A surface made largely of helices and crowded with charged side chains poses a particular problem for a binder. Its glutamates, arginines and lysines are already well served by water, so a partner must repay the cost of displacing that water, through complementary charges, hydrogen bonds or close packing against the nonpolar atoms among them. The surface in this case belonged to an HTH lysR-type domain-containing protein from Paraburkholderia, and the binder was a nanobody of 115 residues.

The target sequence, possibly a single domain of the protein: MDQFKEVELFIEVAESGNISRAAEALDLSISAASRYLAAIEARLGVQLIRCNTRSLFLTEAGAEFHRRCKSVLTDLREAEAVAKKL

The starting nanobody: QVQLQESGGGLVQPGGSLRLSCAASGSISFLSPVGWYRQPPGKQREWVATISGYDPPEYADSVKGRFAISRDNAKNTVYLQMNDLKPEDTAVYYCNAKTRRGESWGQGTQVTVSS

Here is the predicted structure of the unmutated complex.
């Protein structure tokens, strides 16, 4: 399972608040997106996302993981920008 | 292919402000670049601003400090706040998204800055 794809899907769910929209944004079926979310949560041993009948929310662990993912992506983009200038 | 619809254009006096909106018909990845372009009368389309993921927004030199691009991921909408408008800002403004399915353009919204 592609760990970057799992993280990318998690980010899309966190930012949109909707797994169906996240799946559409990444050209995935809803079932595939659900499997990616299950895989990352299993790998980390924590629940990141919680659903009720109407809404999808981040858990406390999910919110912290999301914050850390933002920092990682920012640093990656800075590294790419530096490389482009060389 | 995602359909984009601009709104918020109009006639405004120099020094005035407008906020343009770009609503997408389908979901666009948070990481996909979305931006604004404009075509002044009798001139070629030129880049104005881009927002992509968590990167800082980027702007053309001619609009830096006056224009601000932002996005509302929950509403699937991108905005362009235009302040201190000048006659040179008169143009048709286009929204653009570079998605996995290809590049999409809106139909444009007219902004006219005239006394």
């Amino acid at each position: 399972m592609d760990q970057f794809k799992e993280v990318e899907l998690f980010i899309e769910v966190a930012e949109s608040g909707n797994i169906s929209r996240a799946a559409e944004a990444l050209d995935l079926s809803i079932s595939a997106a659900s499997r990616y979310l299950a895989a990352i949560e299993a790998r980390l041993g924590v629940q990141l996302i919680r659903c009720n009948t109407r809404s999808l929310f981040l858990t406390e662990a999910g919110a912290e993981f999301h914050r850390r993912c933002k920092s990682v992506l920012t640093d990656l983009r800075e590294a790419e920008a530096v490389a482009k200038k060389l | 292919q995602v359909q984009l619809q601009e709104s918020g254009g109009g006639l405004v006096q120099p020094g005035g402000s407008l906020r343009l909106s770009c609503a997408a018909s389908g979901s666009i990845s948070f990481l996909s670049p979305v931006g604004w372009y404009r075509q002044p009368p009798g001139k070629q389309r030129e880049w104005v601003a881009t927002i992509s993921g968590y990167d800082p927004p980027e702007y053309a030199d001619s609009v830096k400090g006056r224009f601000a691009i932002s996005r509302d991921n929950a509403k699937n909408t991108v905005y362009l706040q235009m302040n201190d408008l000048k006659p040179e800002d008169t143009a048709v403004y286009y929204c653009n998204a570079k998605t996995r399915r290809g590049e999409s353009w809106g139909q444009g919204t007219q902004v006219t800055v005239s006394s």

Every structure and binding outcome described here came from computation, and none was measured in an experiment. Residues were numbered sequentially along each chain, without an antibody numbering scheme. Each round edited the best design so far, beginning with a nanobody that could not be placed on the target with confidence.

The first round changed serine 52 to threonine in CDR2, and predicted affinity stood about level with that of the starting design. Threonine kept the hydroxyl and added a methyl group, but it made no lasting contact with the target. Serine was retained.

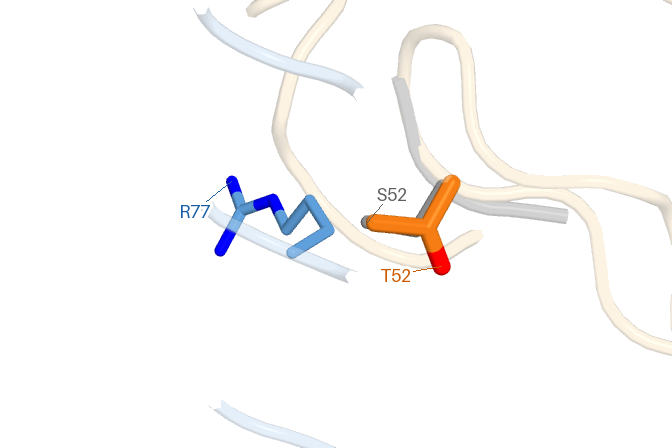
Serine 52 to threonine near the target's Arg77, with the old side chain in gray, the new one in orange and the target in blue. Only one of the repeated predictions is pictured each time, with dashes for its possible hydrogen bonds; the discussion ignores those that don't recur across predictions.

For predicted binding, changing arginine 100 to tyrosine in CDR3 was harmful. The edit traded a flexible, positively charged side chain for a neutral ring. With neither version reliably placed on the target, contacts could not explain the loss. Arginine stayed.

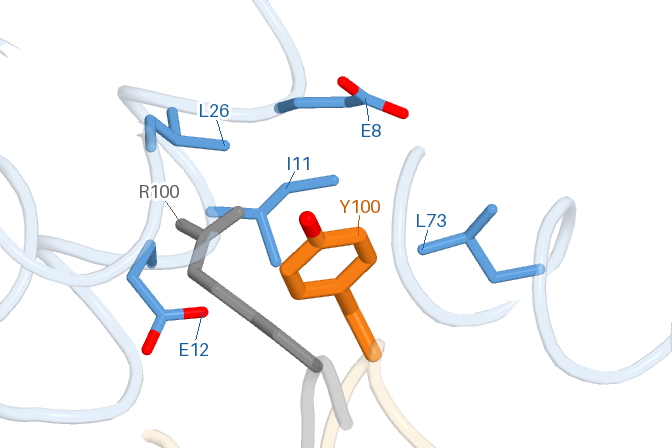
Arginine 100 to tyrosine, the old binder laid onto the new pose, with the target's Glu8, Ile11, Glu12, Leu26 and Leu73.

Introduced into the starting design, tyrosine 54 to tryptophan produced no net change in computed binding. The larger ring in CDR2 left the nanobody's position as uncertain as before, and the edit was set aside.

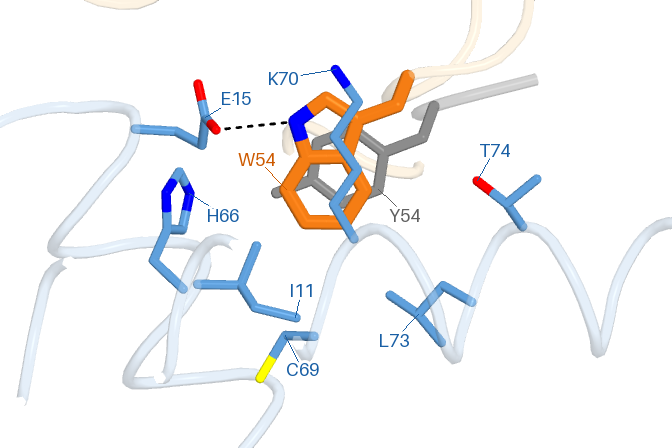
Tyrosine 54 to tryptophan among the target's Ile11, Glu15, His66, Lys70 and Leu73.

Round four paired serine 27 to valine with serine 29 to alanine in CDR1, and predicted affinity rose above that of the starting design. A well-defined pose now appeared. Val27 lay against the target's Arg21, Glu24 and Ala25, with a backbone hydrogen bond to Glu24, while Ala29 also rested on Ala25. Small nonpolar groups plausibly suited this patch better than hydroxyls, which are costly to strip of water. The two edits could not be credited separately, and both were carried forward.

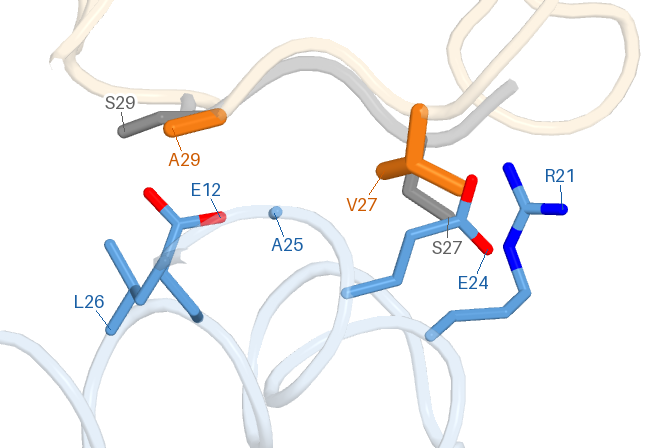
Serine 27 to valine and serine 29 to alanine beside the target's Arg21, Glu24 and Ala25.

Changing valine 27 to tyrosine and alanine 29 to histidine was very harmful to modelled binding. The pose in which both residues had met the target's Ala25 gave way to an uncertain one. A close approach to so small a residue probably left little room for rings, although either edit might have been responsible. Valine and alanine remained.

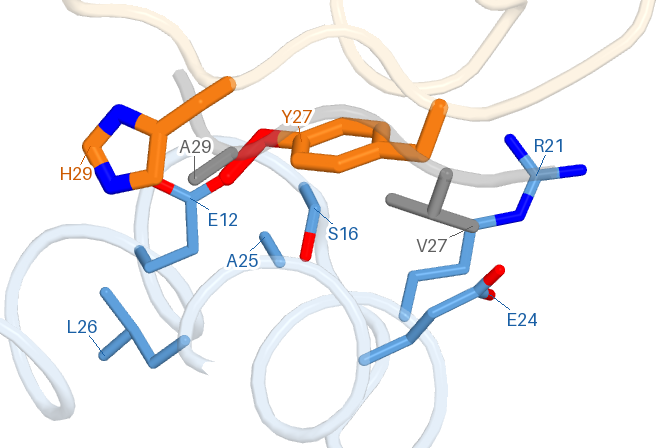
Valine 27 to tyrosine and alanine 29 to histidine, with the target's Glu12, Arg21, Glu24 and Ala25.

Introduced into the best design so far, aspartate 55 to glutamate left predicted binding essentially unchanged. Both of these CDR2 side chains lay along the target's Arg77 and formed a salt bridge with it. The extra methylene apparently only offered another way to reach the same flexible partner, and aspartate was kept.

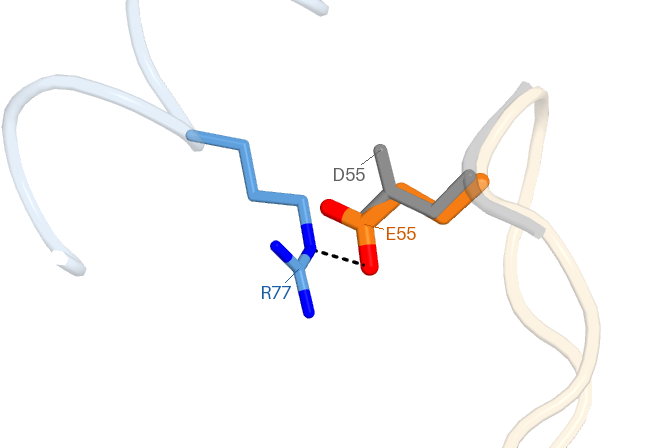
Aspartate 55 to glutamate next to the target's Arg77.

Computed affinity after leucine 31 to arginine in CDR1 and proline 56 to glycine in CDR2 fell far below that of the best design so far. Leu31 had packed against the target's Ile11 and Leu73 and hydrogen-bonded through its backbone to Glu12, whereas Pro56 had only grazed Arg77. The variant had no dependable pose. A charge on that hydrophobic patch, a loop loosened by glycine, or both could have caused the loss. Neither edit was kept.

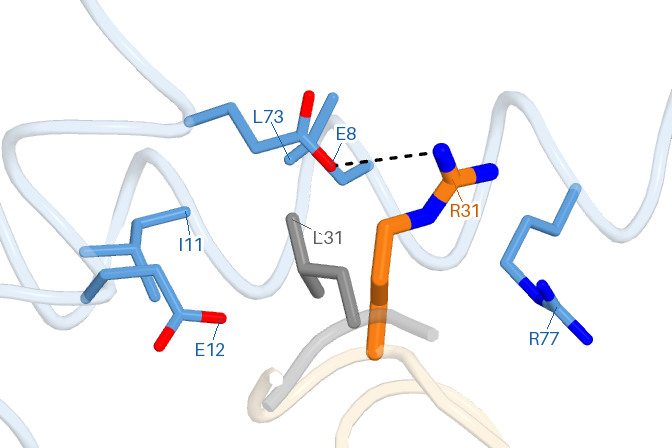
Leucine 31 to arginine, with the target's Glu8, Ile11, Glu12, Leu73 and Arg77.

In round eight, phenylalanine 30 to leucine together with arginine 100 to phenylalanine did great harm to predicted binding. In CDR1, Phe30 had rested on the target's Glu15 and made a backbone hydrogen bond to Glu12. Arg100 had formed a salt bridge with the target's Glu8 and lain against the target's Leu26. The variant could no longer be placed reliably and was discarded. Losing the positive charge was a plausible cause, consistent with the earlier tyrosine result, but the smaller residue at position 30 may also have mattered.

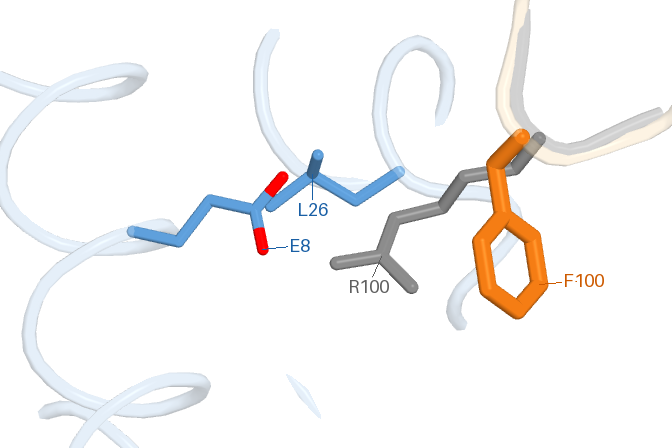
Arginine 100 to phenylalanine, the variant laid onto the earlier design's pose, with the target's Glu8 and Leu26.

Introduced together in CDR2, tyrosine 54 to phenylalanine and aspartate 55 to tryptophan produced a gain in predicted binding. Phe54 still met the target's Ile11, His66 and Lys70, but gave up tyrosine's hydrogen bonds to Glu15 and His66 and its packing on Glu15 and Leu73. Trp55 spread across the target's Leu73, Thr74 and Arg77 and hydrogen-bonded to Thr74. The salt bridge to Arg77 passed from the binder's Asp55 to its Glu58, while its Leu31 lost the backbone bond to Glu12. Broader coverage of the helix, with Arg77 still paired, probably outweighed the lost hydrogen bonds. Both edits were adopted.

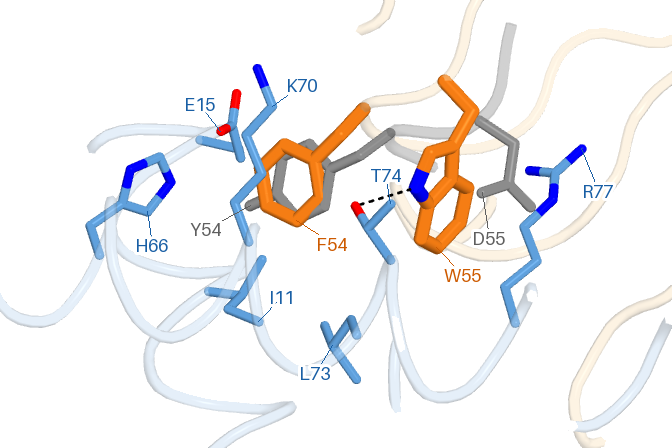
Tyrosine 54 to phenylalanine and aspartate 55 to tryptophan against the target's Ile11, His66, Lys70, Leu73, Thr74 and Arg77.

Modelled affinity after glycine 26 to serine in CDR1 stood roughly level with that of the best design so far. Like glycine, serine only brushed the target's Glu24, presumably being too short to add useful surface. The edit was not taken up.

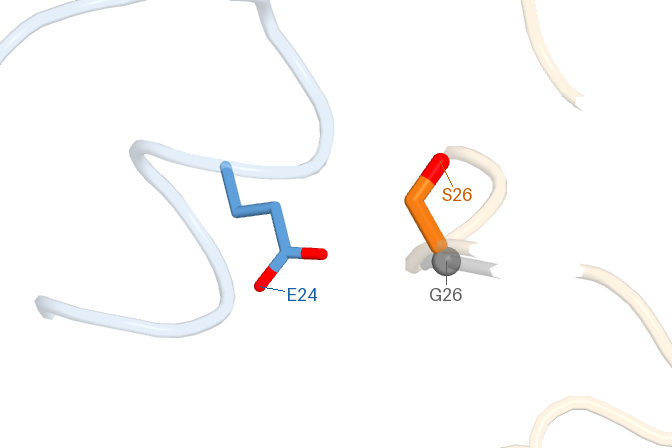
Glycine 26 to serine beside the target's Glu24.

For predicted binding, glycine 26 to leucine combined with leucine 31 to methionine was beneficial. The binder's new Leu26 reached far enough to pack on the target's Glu24. Met31 gave up leucine's contact with the target's Leu73 but restored the backbone hydrogen bond to Glu12, and Arg101 in CDR3 gained a hydrogen bond to the backbone of the target's Glu24. The pair seemed to seat the loops more closely, though neither edit was tested alone. Both went forward.

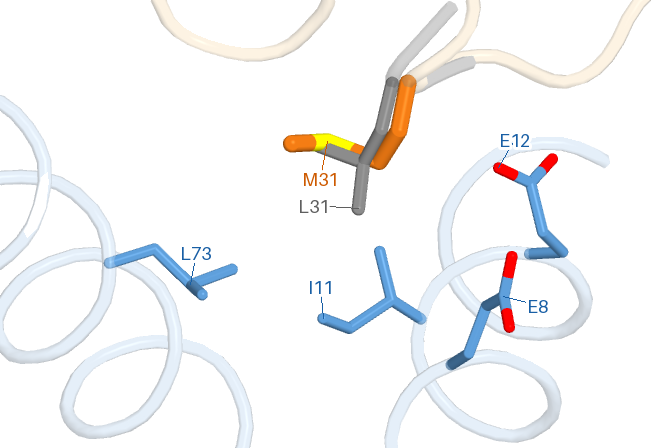
Leucine 31 to methionine, with the target's Glu8, Ile11, Glu12 and Leu73.

Introduced into the best design so far, serine 52 to lysine improved computed binding and was kept. The contacts did not explain the gain, since neither residue touched the target steadily. Long-range attraction to the acidic surface or an effect on the shape of CDR2 was possible, but remained conjecture.

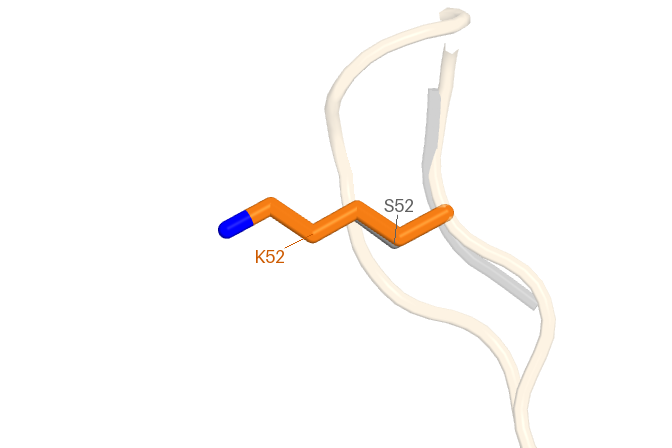
Serine 52 to lysine, with no target residue close enough to be drawn.

Predicted affinity after phenylalanine 30 to arginine and tryptophan 55 to leucine dropped far below that of the best design so far. Phe30 had engaged the target's Glu12 and Glu15, and Trp55 its Leu73, Thr74 and Arg77. Without the two rings, no convincing pose remained. Arginine might have seemed a natural partner for the glutamates, but any such benefit failed to rescue the pair, and both edits were rejected.

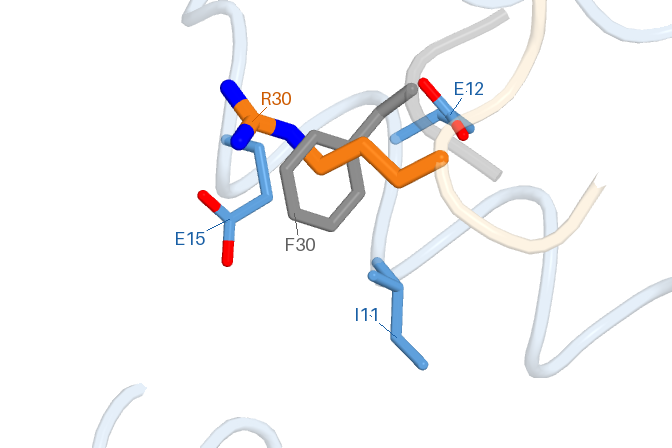
Phenylalanine 30 to arginine near the target's Ile11, Glu12 and Glu15.

In round fourteen, tryptophan 55 to asparagine, made alone, was severely harmful to modelled binding. Asparagine still touched the target's Arg77 but lost the packing on Leu73 and Thr74 and the hydrogen bond to Thr74. The binder's Met31 and Phe54 picked up contact with Leu73, evidently without making up the difference. This round isolated the value of tryptophan: a small neutral amide offered neither its broad surface nor the charge of the earlier acids. Trp55 stayed.

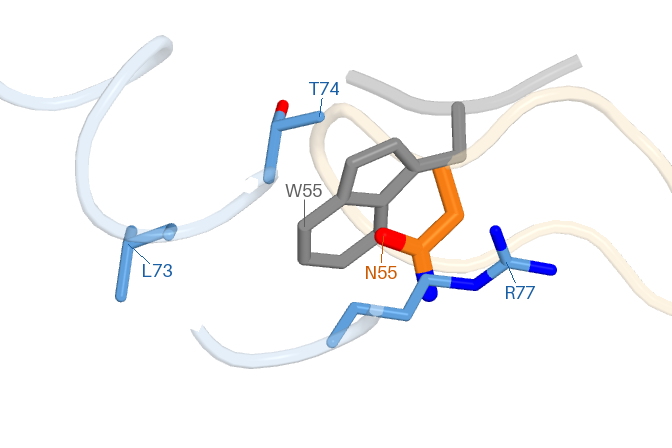
Tryptophan 55 to asparagine, with the target's Leu73, Thr74 and Arg77.

Introduced together in CDR3, arginine 100 to glutamine and arginine 101 to serine produced a large loss in predicted binding. Gln100 lost the salt bridge to the target's Glu8 and only skimmed its Lys5, Glu8 and Leu26. Ser101 kept no steady contact, where arginine had packed and formed a salt bridge with the target's Asp27 and bonded to the backbone of Glu24. The binder's Leu26 also came away from Glu24. These acidic sites appeared to need long, positively charged partners, and both arginines were retained.

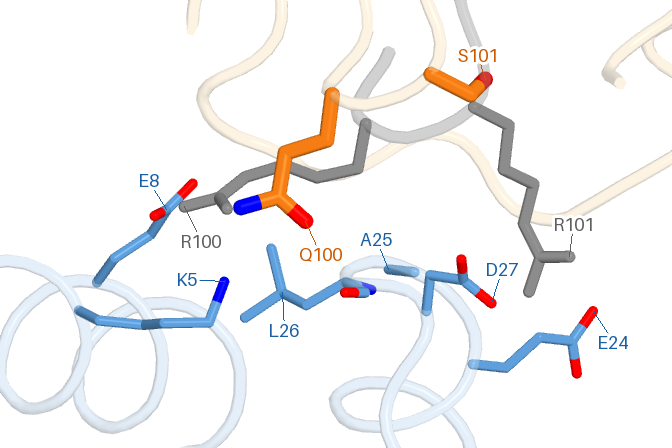
Arginine 100 to glutamine and arginine 101 to serine, with the target's Lys5, Glu8, Glu24, Leu26 and Asp27.

Computed affinity after the binder's leucine 26 to methionine edit was about the same as that of the best design so far. Both side chains lay against the target's Glu24, suggesting that this contact accepted either a branched or a straight nonpolar chain. Leucine remained.

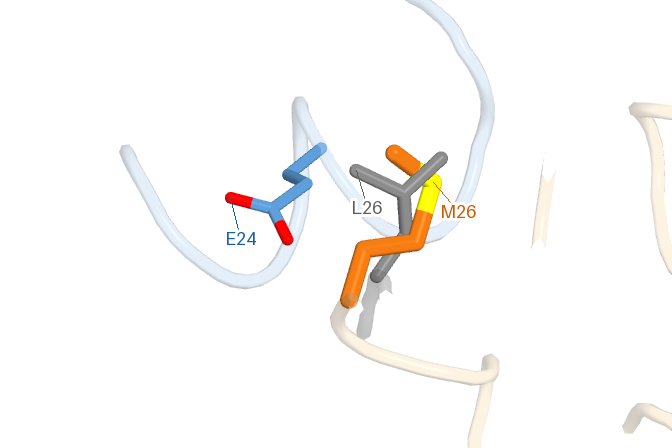
The binder's leucine 26 to methionine against the target's Glu24.

For predicted binding, changing the binder's leucine 26 to glycine and tryptophan 55 to leucine was very damaging. Gly26 scarcely reached the target's Glu24. Leu55 still covered the target's Leu73, Thr74 and Arg77, but could not hydrogen-bond to Thr74. CDR2 gained other contacts with Leu73 and Arg77, yet the binder's Val27 left Arg21, its Phe54 left His66, and its Arg101 lost the bond to the Glu24 backbone. Touching the same residues as tryptophan did not appear sufficient, although glycine may have shared in the loss. The pair was dropped.

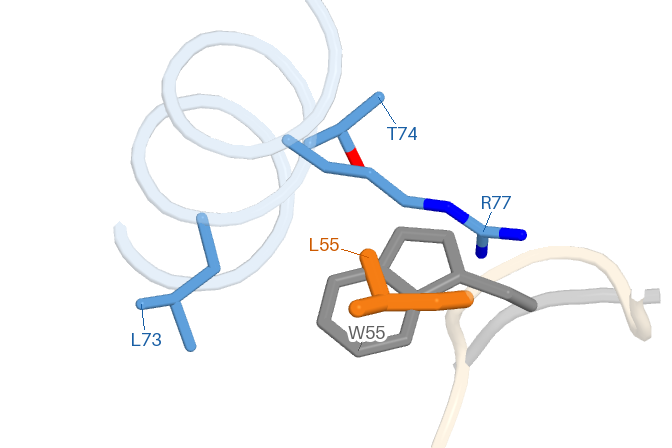
Tryptophan 55 to leucine, with the target's Leu73, Thr74 and Arg77.

Introduced into the best design so far, glutamate 58 to methionine in CDR2 and arginine 100 to tryptophan caused a steep fall in modelled binding. Met58 made only glancing contact with the target's Arg77. Trp100 packed on the target's Lys5, Glu8 and Leu26 and hydrogen-bonded to Glu8, but neither new residue could form the salt bridge of its predecessor. The binder's Met31 also lost its backbone bond to Glu12, and its Phe54 lost contact with His66. Added packing seemed a poor substitute for charge pairing here, and neither edit was kept.

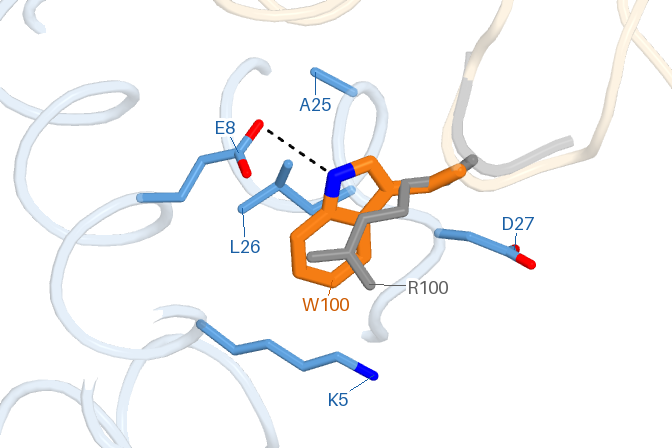
Arginine 100 to tryptophan among the target's Lys5, Glu8, Ala25, Leu26 and Asp27.

The best design overall was the one reached in round twelve. It differed from the start in carrying Leu26, Val27, Ala29, Met31, Lys52, Phe54 and Trp55, had a confidently modelled interface, and was predicted to bind far better.

Its sequence: QVQLQESGGGLVQPGGSLRLSCAASLVIAFMSPVGWYRQPPGKQREWVATIKGFWPPEYADSVKGRFAISRDNAKNTVYLQMNDLKPEDTAVYYCNAKTRRGESWGQGTQVTVSS

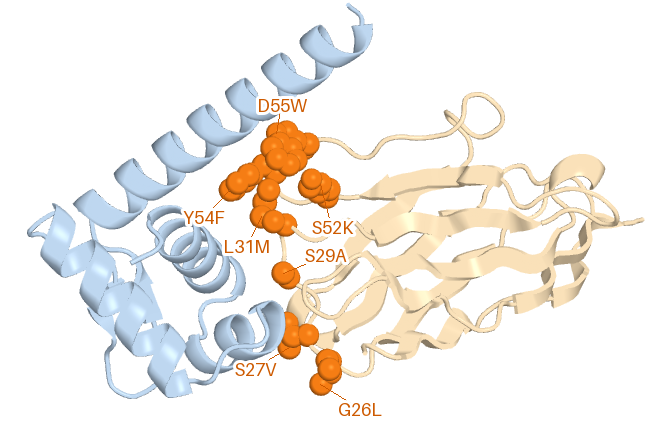
The whole final complex, with the target in pale blue, the binder in pale orange and the side chains that differ from the start as orange spheres.

The predictions favored a binder that combined fitted nonpolar contacts with matched charges. In CDR1, they favored small nonpolar side chains at positions 27 and 29 against the target's Ala25, leucine or methionine at position 26 against Glu24, and Phe30 and Met31 with their backbones bonded to the target's Glu12. The framework's Asn73 added a backbone hydrogen bond to the target's Arg21. In CDR2, they favored Phe54 against the target's Ile11, His66 and Lys70 and, most clearly, tryptophan at position 55, which both covered the helix from Leu73 to Arg77 and hydrogen-bonded to Thr74. Lysine was preferred at position 52, for no evident structural reason.

The favored charges were the binder's Glu58 opposite the target's Arg77, and its Arg100 and Arg101 opposite Glu8 and Asp27. The changes to avoid were rings at positions 27 and 29, a smaller residue in place of Trp55, replacement of Phe30, arginine at position 31 with glycine at 56, and neutral residues at the salt bridges. Most of these warnings came from paired edits, so they applied more firmly to the combinations tried than to any single residue.